The target was a bacterial (candidate phyla) 2Fe-2S iron-sulfur cluster binding domain-containing protein, or possibly one domain of it: MIRLIVKDSDGEELFNDLIEGEMNFLDECAENDVDLPFSCHAGACMSCSAKIIKGAEHVDQTLDGDKYIETDEDVLLSCVAGPKQASLDDTEEHIVELEMLM

The starting design was a 93-residue minibinder: GEILRRFKLGKDTILRVYKDGTLELEDVGGLKAELDKKKRTVSLVIPVPPISDARFEAVASRISERWKEKRHFTATVERDKNGNLLITLSLIN

Here is the predicted structure of the unmutated complex.
Amino acid sequence: MIRLIVKDSDGEELFNDLIEGEMNFLDECAENDVDLPFSCHAGACMSCSAKIIKGAEHVDQTLDGDKYIETDEDVLLSCVAGPKQASLDDTEEHIVELEMLM
Amino acid sequence: GEILRRFKLGKDTILRVYKDGTLELEDVGGLKAELDKKKRTVSLVIPVPPISDARFEAVASRISERWKEKRHFTATVERDKNGNLLITLSLIN
Repeated sequence: MIRLIVKDSDGEELFNDLIEGEMNFLDECAENDVDLPFSCHAGACMSCSAKIIKGAEHVDQTLDGDKYIETDEDVLLSCVAGPKQASLDDTEEHIVELEMLM
Repeated sequence: GEILRRFKLGKDTILRVYKDGTLELEDVGGLKAELDKKKRTVSLVIPVPPISDARFEAVASRISERWKEKRHFTATVERDKNGNLLITLSLIN
């Protein structure tokens, strides 16, 4: 199981819940009426970027598409990054905590 | 009017889609964005690292697919003289 925690660039919590799907983090939040920033939607810009505060080992950086730009190791693009399936399938709860950079 | 959808485009730019299909853009800085209310289009200028000519077609196609599939907009994608992405969005009825 994965608990996704997302904070905005000011540190305010935008999302905190268990996630189930093979869905990128931008779309997962949107399905729950939480709007993360984006522009290209396709891994080609930094508008949807987030710093991985916890749980980098549970993140698939290219779940929903390629990254067409380079990022630091602890930065993901929420429009293409999502949870690793093995971590979703685990009975133990894993935490992924993100801080939006925009 | 009744807001149907709202998107954060970059840090401080908010696009609102009303139930009657009108668009409203609140641009408080950061992202270059322009709204044409008559055409119901939004143009975005997005700084990006250089994208080679060989990769540009794939990137542009992917952006158009994602906007259409996920957000219900037609998106045309060009590069400007400085290498920025120029994305023009039109609402799909």

The site consisted mostly of target loops, including Asp35 to Cys45 and the region around Asp64 and Tyr68, with Asp27 on a nearby helix. The binder's first strand and the following loop ran alongside target Phe38, making backbone hydrogen bonds to it. The binder's first helix laid nonpolar side chains against target Phe38, Cys40, Ala42 and Tyr68, and basic ones against Asp27 and Asp64.

All structures and binding outcomes here were computational predictions, and none was measured. Each variant was built on and compared with the template, meaning the best design up to that point.

## Variant 1

Pro49→Ala + Ile63→Tyr sharply decreased predicted affinity. Pro49 had rested on target Ile69, whereas alanine made a backbone hydrogen bond with Ala44. Tyr63 kept target Cys40 but traded Ala42 for His41 and the Ser39 backbone. The pose shifted, perhaps to accommodate the larger ring.

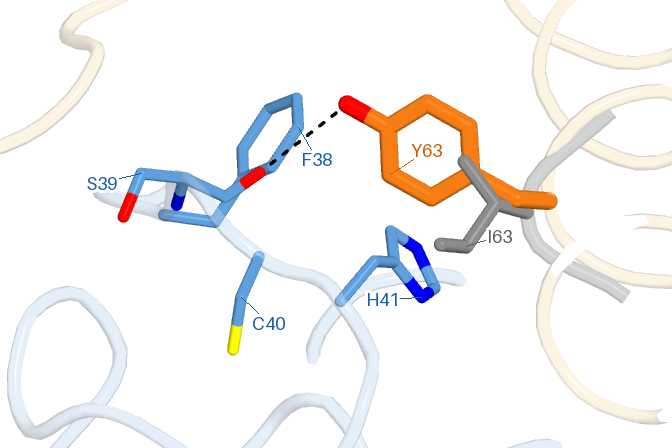
Ile63→Tyr near target Phe38 to His41, with the old binder laid onto the new pose, the old side chain gray, the new one orange and target residues blue. Here and below, any dashes link polar atoms that lie close in one sampled model; the text goes by what most predictions agree on, which may be fewer bonds.

## Variant 2

With Phe7→Glu + Leu9→Phe, the modelled interface deteriorated. Both original residues had packed against target Phe38, and their replacements only grazed it. Binder Gly10 also lost its backbone hydrogen bond there, suggesting that the strand no longer sat as closely.

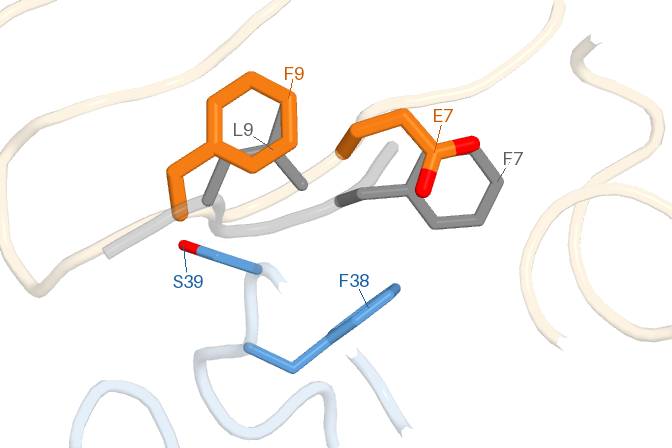
Phe7→Glu and Leu9→Phe beside target Phe38 and Ser39.

## Variant 3

Lys8→Phe + Arg66→His caused a large drop in predicted affinity. Lys8 had lain against target Pro37, while Arg66 had paired with Asp64 and hydrogen-bonded to nearby backbone. The variant could not be placed reliably, so its contacts offered no explanation, though losing positive charge beside an acidic target may have mattered.

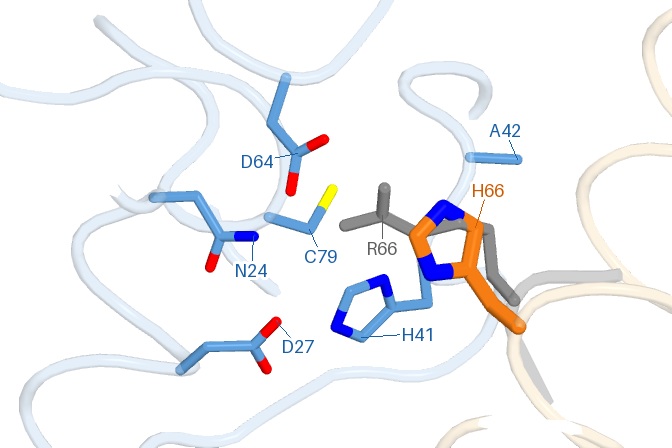
Arg66→His with target Asp27, His41, Ala42, Asp64 and Cys79.

## Variant 4

Predicted affinity decreased with Arg66→Ser + Trp67→Met. The short serine hydrogen-bonded to target His41 but no longer reached Asp64 or Cys79. Methionine retained packing on target Phe38 and added Cys40 and His41, but lacked the ring NH with which tryptophan could bond to the Ser39 backbone. Either polar loss could have contributed.

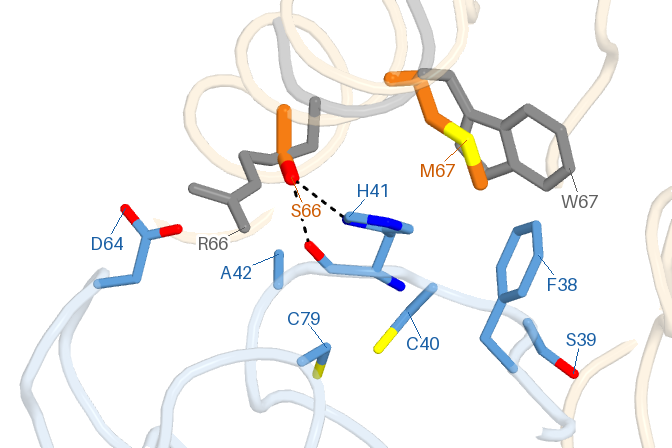
Arg66→Ser and Trp67→Met with target Phe38 to Ala42, Asp64 and Cys79.

## Variant 5

Lys11→Glu + Ile63→Val + Arg71→Val weakened the modelled interface. Binder positions 11 and 63 kept their packing partners. Val71 still touched target Phe38 but gave up arginine's salt bridge to Asp27 and its contacts with His41. The variant was also more negative, which probably suited this acidic target poorly.

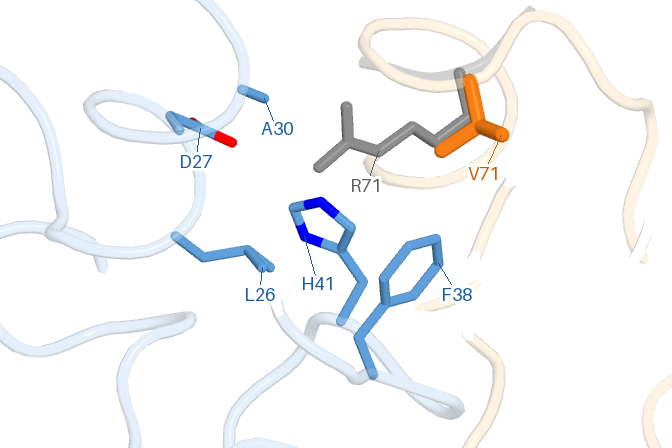
Arg71→Val near target Asp27, Phe38 and His41.

## Variant 6

Arg66→Lys + Ile87→Val increased predicted affinity, and this variant became the template. Lysine kept the salt bridge and backbone hydrogen bond to target Asp64 and added packing on Ala42, while giving up arginine's bonds to the His41 and Cys79 backbones. Val87 withdrew from target Cys40, which binder Ile46 now contacted. Better packing may have outweighed the lost hydrogen bonds, but neither substitution was tested alone.

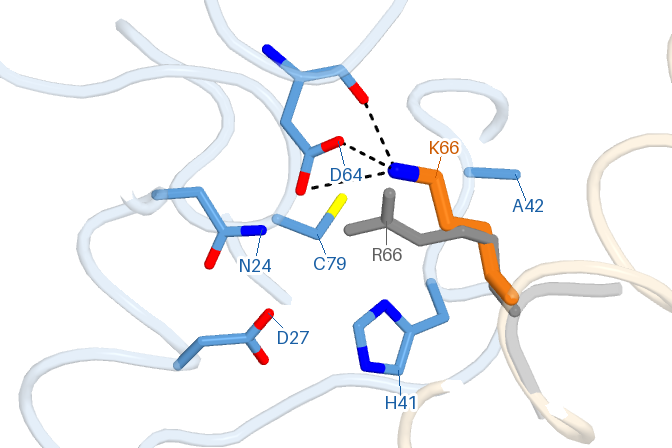
Arg66→Lys among target His41, Ala42, Asp64 and Cys79.

## Variant 7

The modelled interface deteriorated badly with Arg62→Leu + Trp67→Val. In the template, Arg62 had covered target Ala42, and Trp67 had engaged Phe38 and the Ser39 backbone. No trustworthy pose emerged, although valine could hardly have supplied tryptophan's broad surface and had no side-chain hydrogen-bond donor.

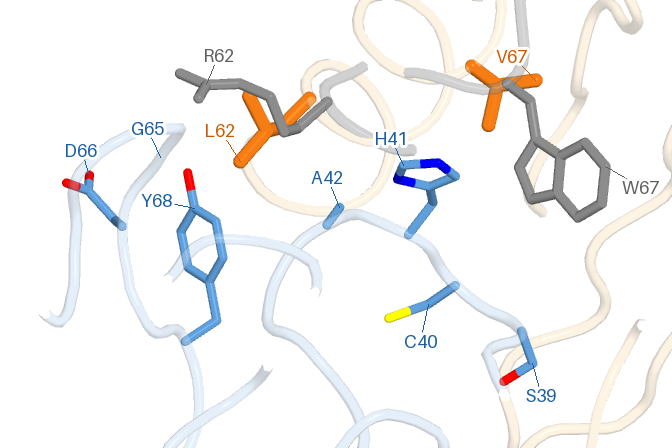
Arg62→Leu and Trp67→Val, laid onto the template's pose, near target Ser39 to Ala42 and Tyr68.

## Variant 8

Phe7→Ile + Ile46→Val + Arg55→Glu lowered predicted affinity. Ile7 stayed on target Phe38, but the smaller Val46 kept only Cys45, releasing Ser39 and Cys40. Glu55 packed on target Tyr68 in place of arginine's hydrogen bond to that residue's backbone. Binder Leu9 also left Phe38, so the cost may have been spread across the site.

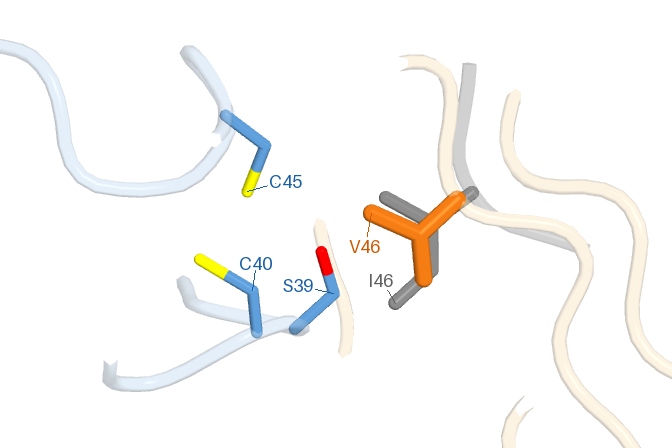
Ile46→Val against target Ser39, Cys40 and Cys45.

## Variant 9

For Leu31→Lys + Arg62→Tyr + Lys66→Arg, predicted affinity decreased. Leu31 had only brushed target Ser39, and lysine found no stable partner. Tyr62 kept target Ala42 and added Tyr68 and the Asp66 backbone, while Arg66 regained the His41 and Cys79 backbone bonds. These richer contacts did not explain the decline.

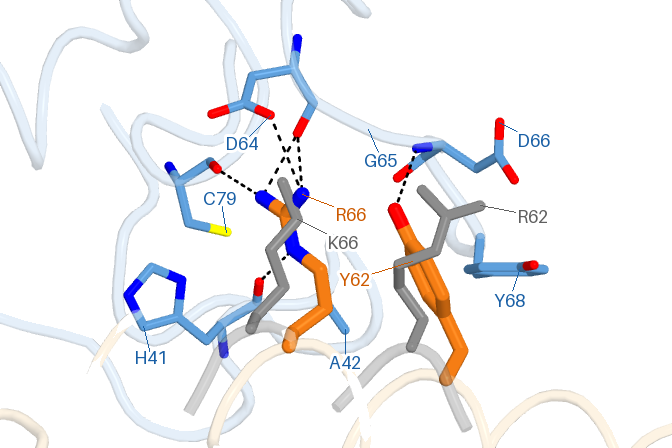
Arg62→Tyr and Lys66→Arg near target His41, Ala42, Asp64, Asp66, Tyr68 and Cys79.

## Variant 10

Gly10→Phe + Lys66→Thr left predicted affinity essentially unchanged, and the template was retained. Phe10 preserved the backbone bond with target Phe38 and added packing on Ser39. Thr66 lost target Asp64 and Ala42 but hydrogen-bonded to the His41 backbone. Either the gains offset the losses, or the salt bridge mattered less than it appeared to.

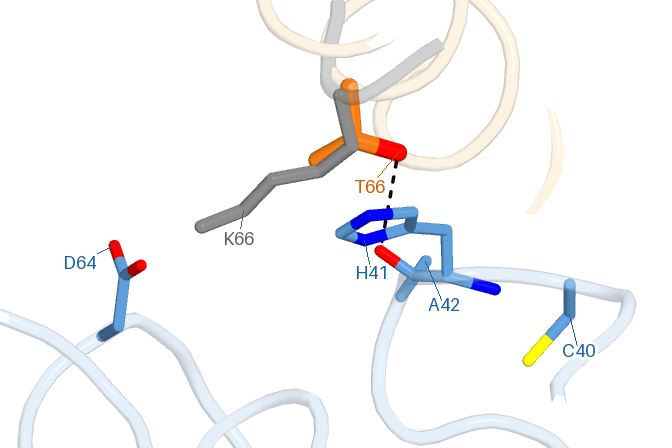
Lys66→Thr beside target Cys40, His41, Ala42 and Asp64.

## Variant 11

Leu9→Gly + Arg71→Gln made the modelled interface worse. Glutamine retained arginine's contacts with target Phe38 and His41, but not the salt bridge to Asp27. Glycine removed leucine's packing on Phe38, and binder Gly10 and Lys11 lost their contacts too. A bare, flexible position 9 may have loosened the end of the strand.

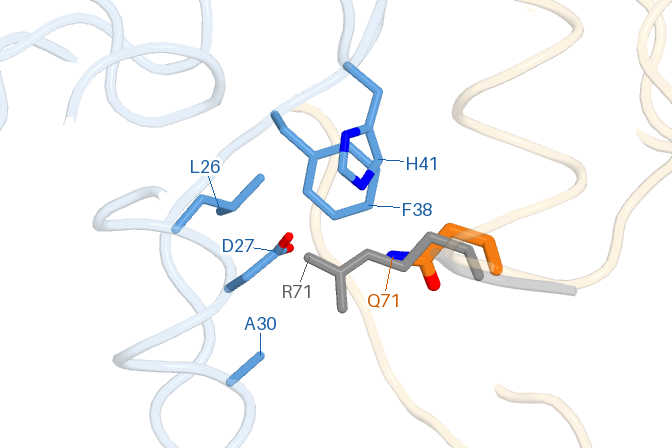
Arg71→Gln near target Asp27, Phe38 and His41.

## Variant 12

Predicted affinity fell steeply with Phe7→Lys + Pro49→Lys. Lys7 still packed on target Phe38, but Lys49 abandoned proline's contact with Ile69 and merely skimmed Glu70. As in variant 1, replacing this proline accompanied a large loss, suggesting that its packing or its rigidity mattered.

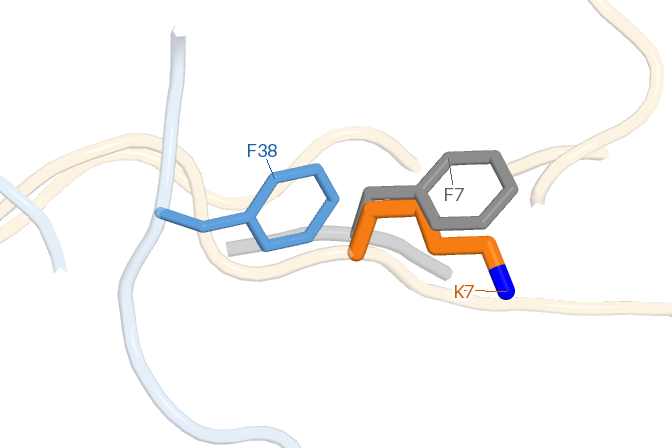
Phe7→Lys beside target Phe38.

## Variant 13

The modelled interface improved with Phe7→Asn + Lys8→Arg + Val59→Ile, which became the new template. Arg8 kept the backbone bond with target Phe38 and extended lysine's packing from Pro37 to Asp35 and Leu36, a plausible source of the gain. Asn7 stayed on target Phe38 and Ile59 on Tyr68, and either may also have helped. Binder Arg71 lost its salt bridge to target Asp27 and its hydrogen bond to His41, so these appeared dispensable here.

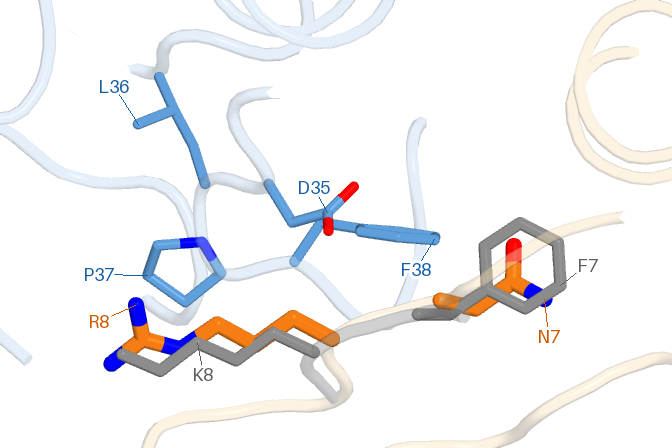
Phe7→Asn and Lys8→Arg along target Asp35 to Phe38.

## Variant 14

Asn7→Ile + Lys11→Pro + Lys66→Arg greatly reduced predicted affinity. Ile7 and Pro11 kept target Phe38 and Met102 respectively, and Arg66 again added bonds to the His41 and Cys79 backbones. Binder Leu9, however, came off Phe38, possibly because proline constrained the adjoining loop. The contacts alone did not account for so large a loss.

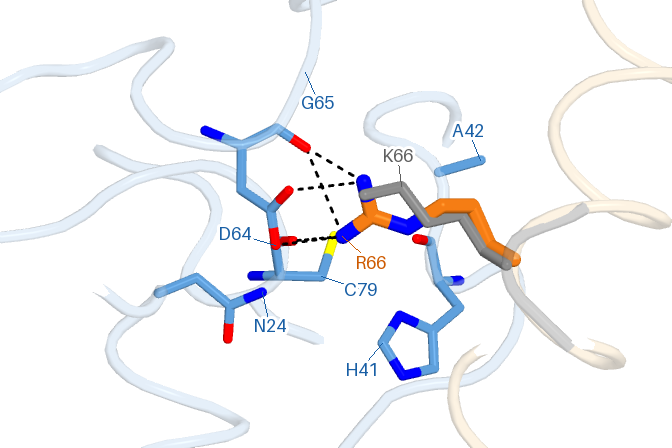
Lys66→Arg with target His41, Ala42, Asp64 and Cys79.

## Variant 15

A marked deterioration of the modelled interface followed Asn7→Leu + Ile46→Gly + Arg62→Gln. Leu7 no longer held target Phe38, and Gln62 moved from Ala42 to Tyr68. Glycine removed the side chain that had covered target Ser39, Cys40 and Cys45, probably leaving a gap. Binder Arg71 recovered its polar contacts without rescuing the variant.

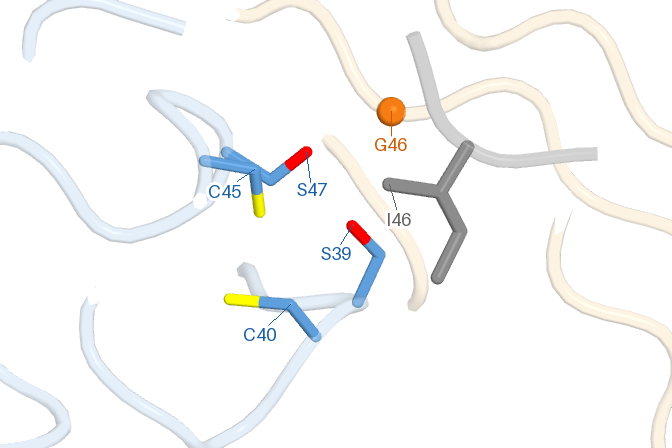
Ile46→Gly opposite target Ser39, Cys40, Cys45 and Ser47.

## Variant 16

Arg8→Ile + Lys66→Leu decreased predicted affinity substantially. Ile8 kept the backbone pairing but lost target Leu36. Leu66 packed on target His41 and Ala42 as lysine had, but could not bond to Asp64. Placing purely nonpolar side chains near the target's Asp35 and Asp64 was probably unfavorable.

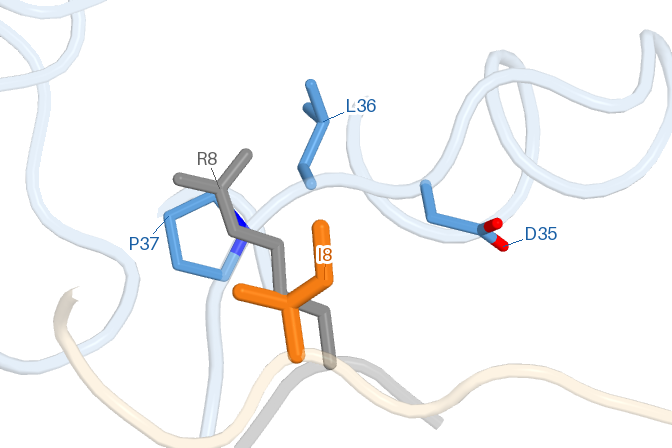
Arg8→Ile against target Asp35, Leu36 and Pro37.

## Variant 17

With Arg8→Tyr + Arg55→Asn, predicted affinity declined. Tyr8 retained target Asp35 and the Phe38 backbone bond but lost Leu36 and Pro37, suggesting that a rigid ring followed this loop less well than arginine. Asn55 exchanged the hydrogen bond to the target's Tyr68 backbone for packing, and binder Arg6 lost its salt bridge to Asp35.

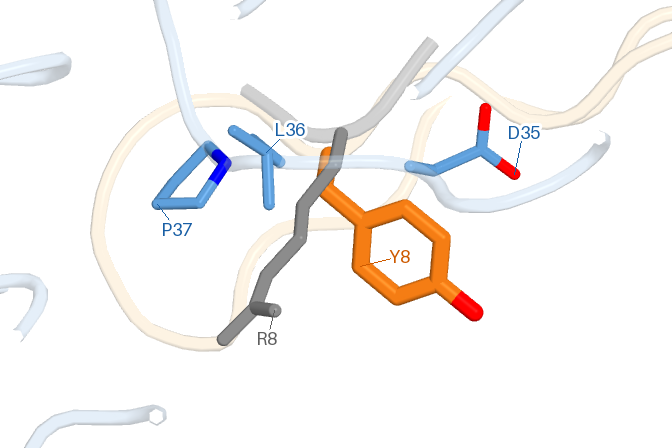
Arg8→Tyr against target Asp35, Leu36 and Pro37.

## Variant 18

Leu9→Phe + Arg71→Ala severely degraded the modelled interface. Both original side chains had packed on target Phe38; now Phe9 lay on Ser39 and Ala71 had no lasting contact. The pose moved, and binder Asn7 also left Phe38. Uncovering that ring from several sides was a likely cause.

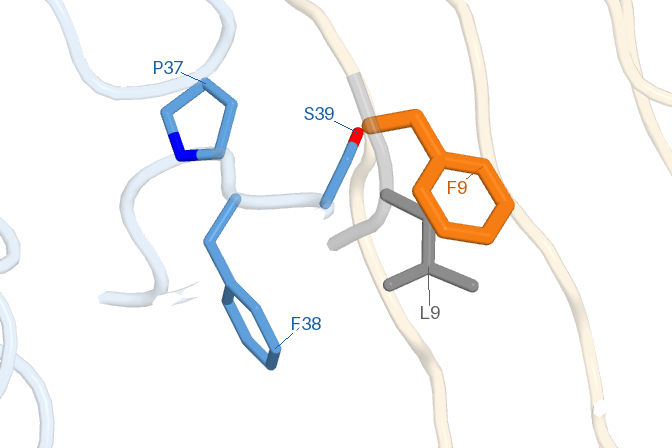
Leu9→Phe near target Pro37, Phe38 and Ser39.

## Variant 19

Predicted affinity dropped sharply with Leu9→Val + Gly10→Leu + Lys66→Ser. Val9 still touched target Phe38, and Leu10 kept its backbone bond there while adding one to Ser39. Ser66 exchanged target Asp64 and Ala42 for hydrogen bonds to His41. Threonine had made a similar trade in variant 10 with no net cost, so the contacts left the size of this drop unexplained.

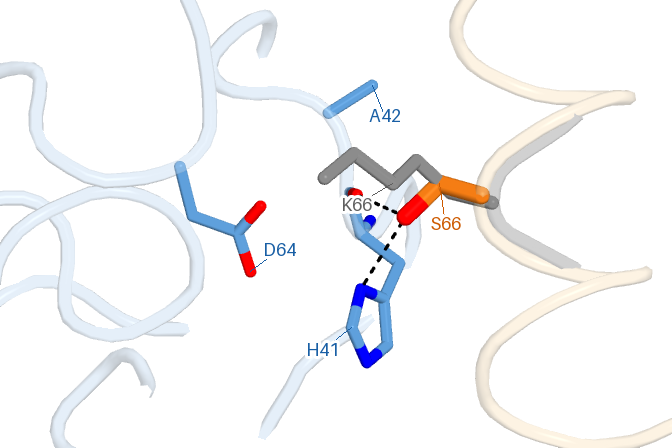
Lys66→Ser with target His41, Ala42 and Asp64.

## The resulting design

The best design was variant 13, which carried Phe7→Asn + Lys8→Arg + Val59→Ile + Arg66→Lys + Ile87→Val relative to the start. Its interface was modelled with confidence, and its predicted affinity was much higher than the starting design's.

Its sequence was: GEILRRNRLGKDTILRVYKDGTLELEDVGGLKAELDKKKRTVSLVIPVPPISDARFEAIASRISEKWKEKRHFTATVERDKNGNLLVTLSLIN

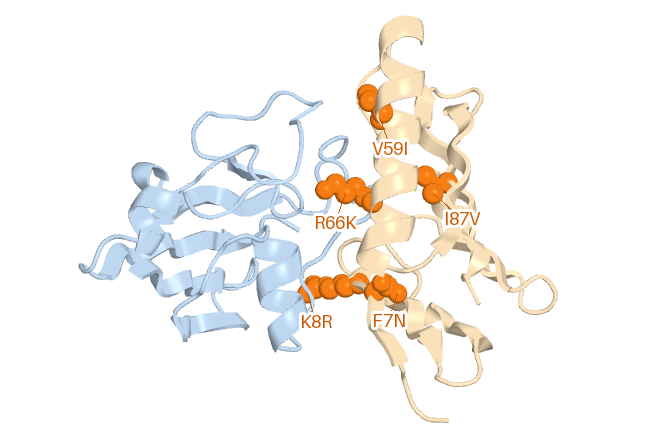
The whole final complex, with the target pale blue, the binder pale orange and side chains that differ from the start as orange spheres.

Because substitutions always came in groups, preferences at single positions remained inferences. The predictions favored a binder strand paired with target Phe38 through the backbone at positions 8 and 10, with Leu9 and Trp67 covering the ring and Arg71 alongside. Position 8 did best with a long, basic side chain following target Asp35 to Pro37, while position 7 did not need an aromatic one.

Aliphatic binder side chains suited the rest of the core: Ile46 and Ile63 around target Cys40, Ile59 on Tyr68 and Pro49 on Ile69. Basic residues suited the acidic rim, with binder Arg6 at target Asp35, Lys70 at Asp27 and Lys66 at Asp64, although threonine at 66 was tolerated together with Phe10.

The predictions argued against replacing binder Leu9, Pro49 or Trp67, shrinking Ile46, enlarging Ile63 to an aromatic residue, adding acidic residues, or making positions 8 and 66 nonpolar. They favored close packing with complementary charge over extra hydrogen bonds, such as those arginine offered at binder position 66.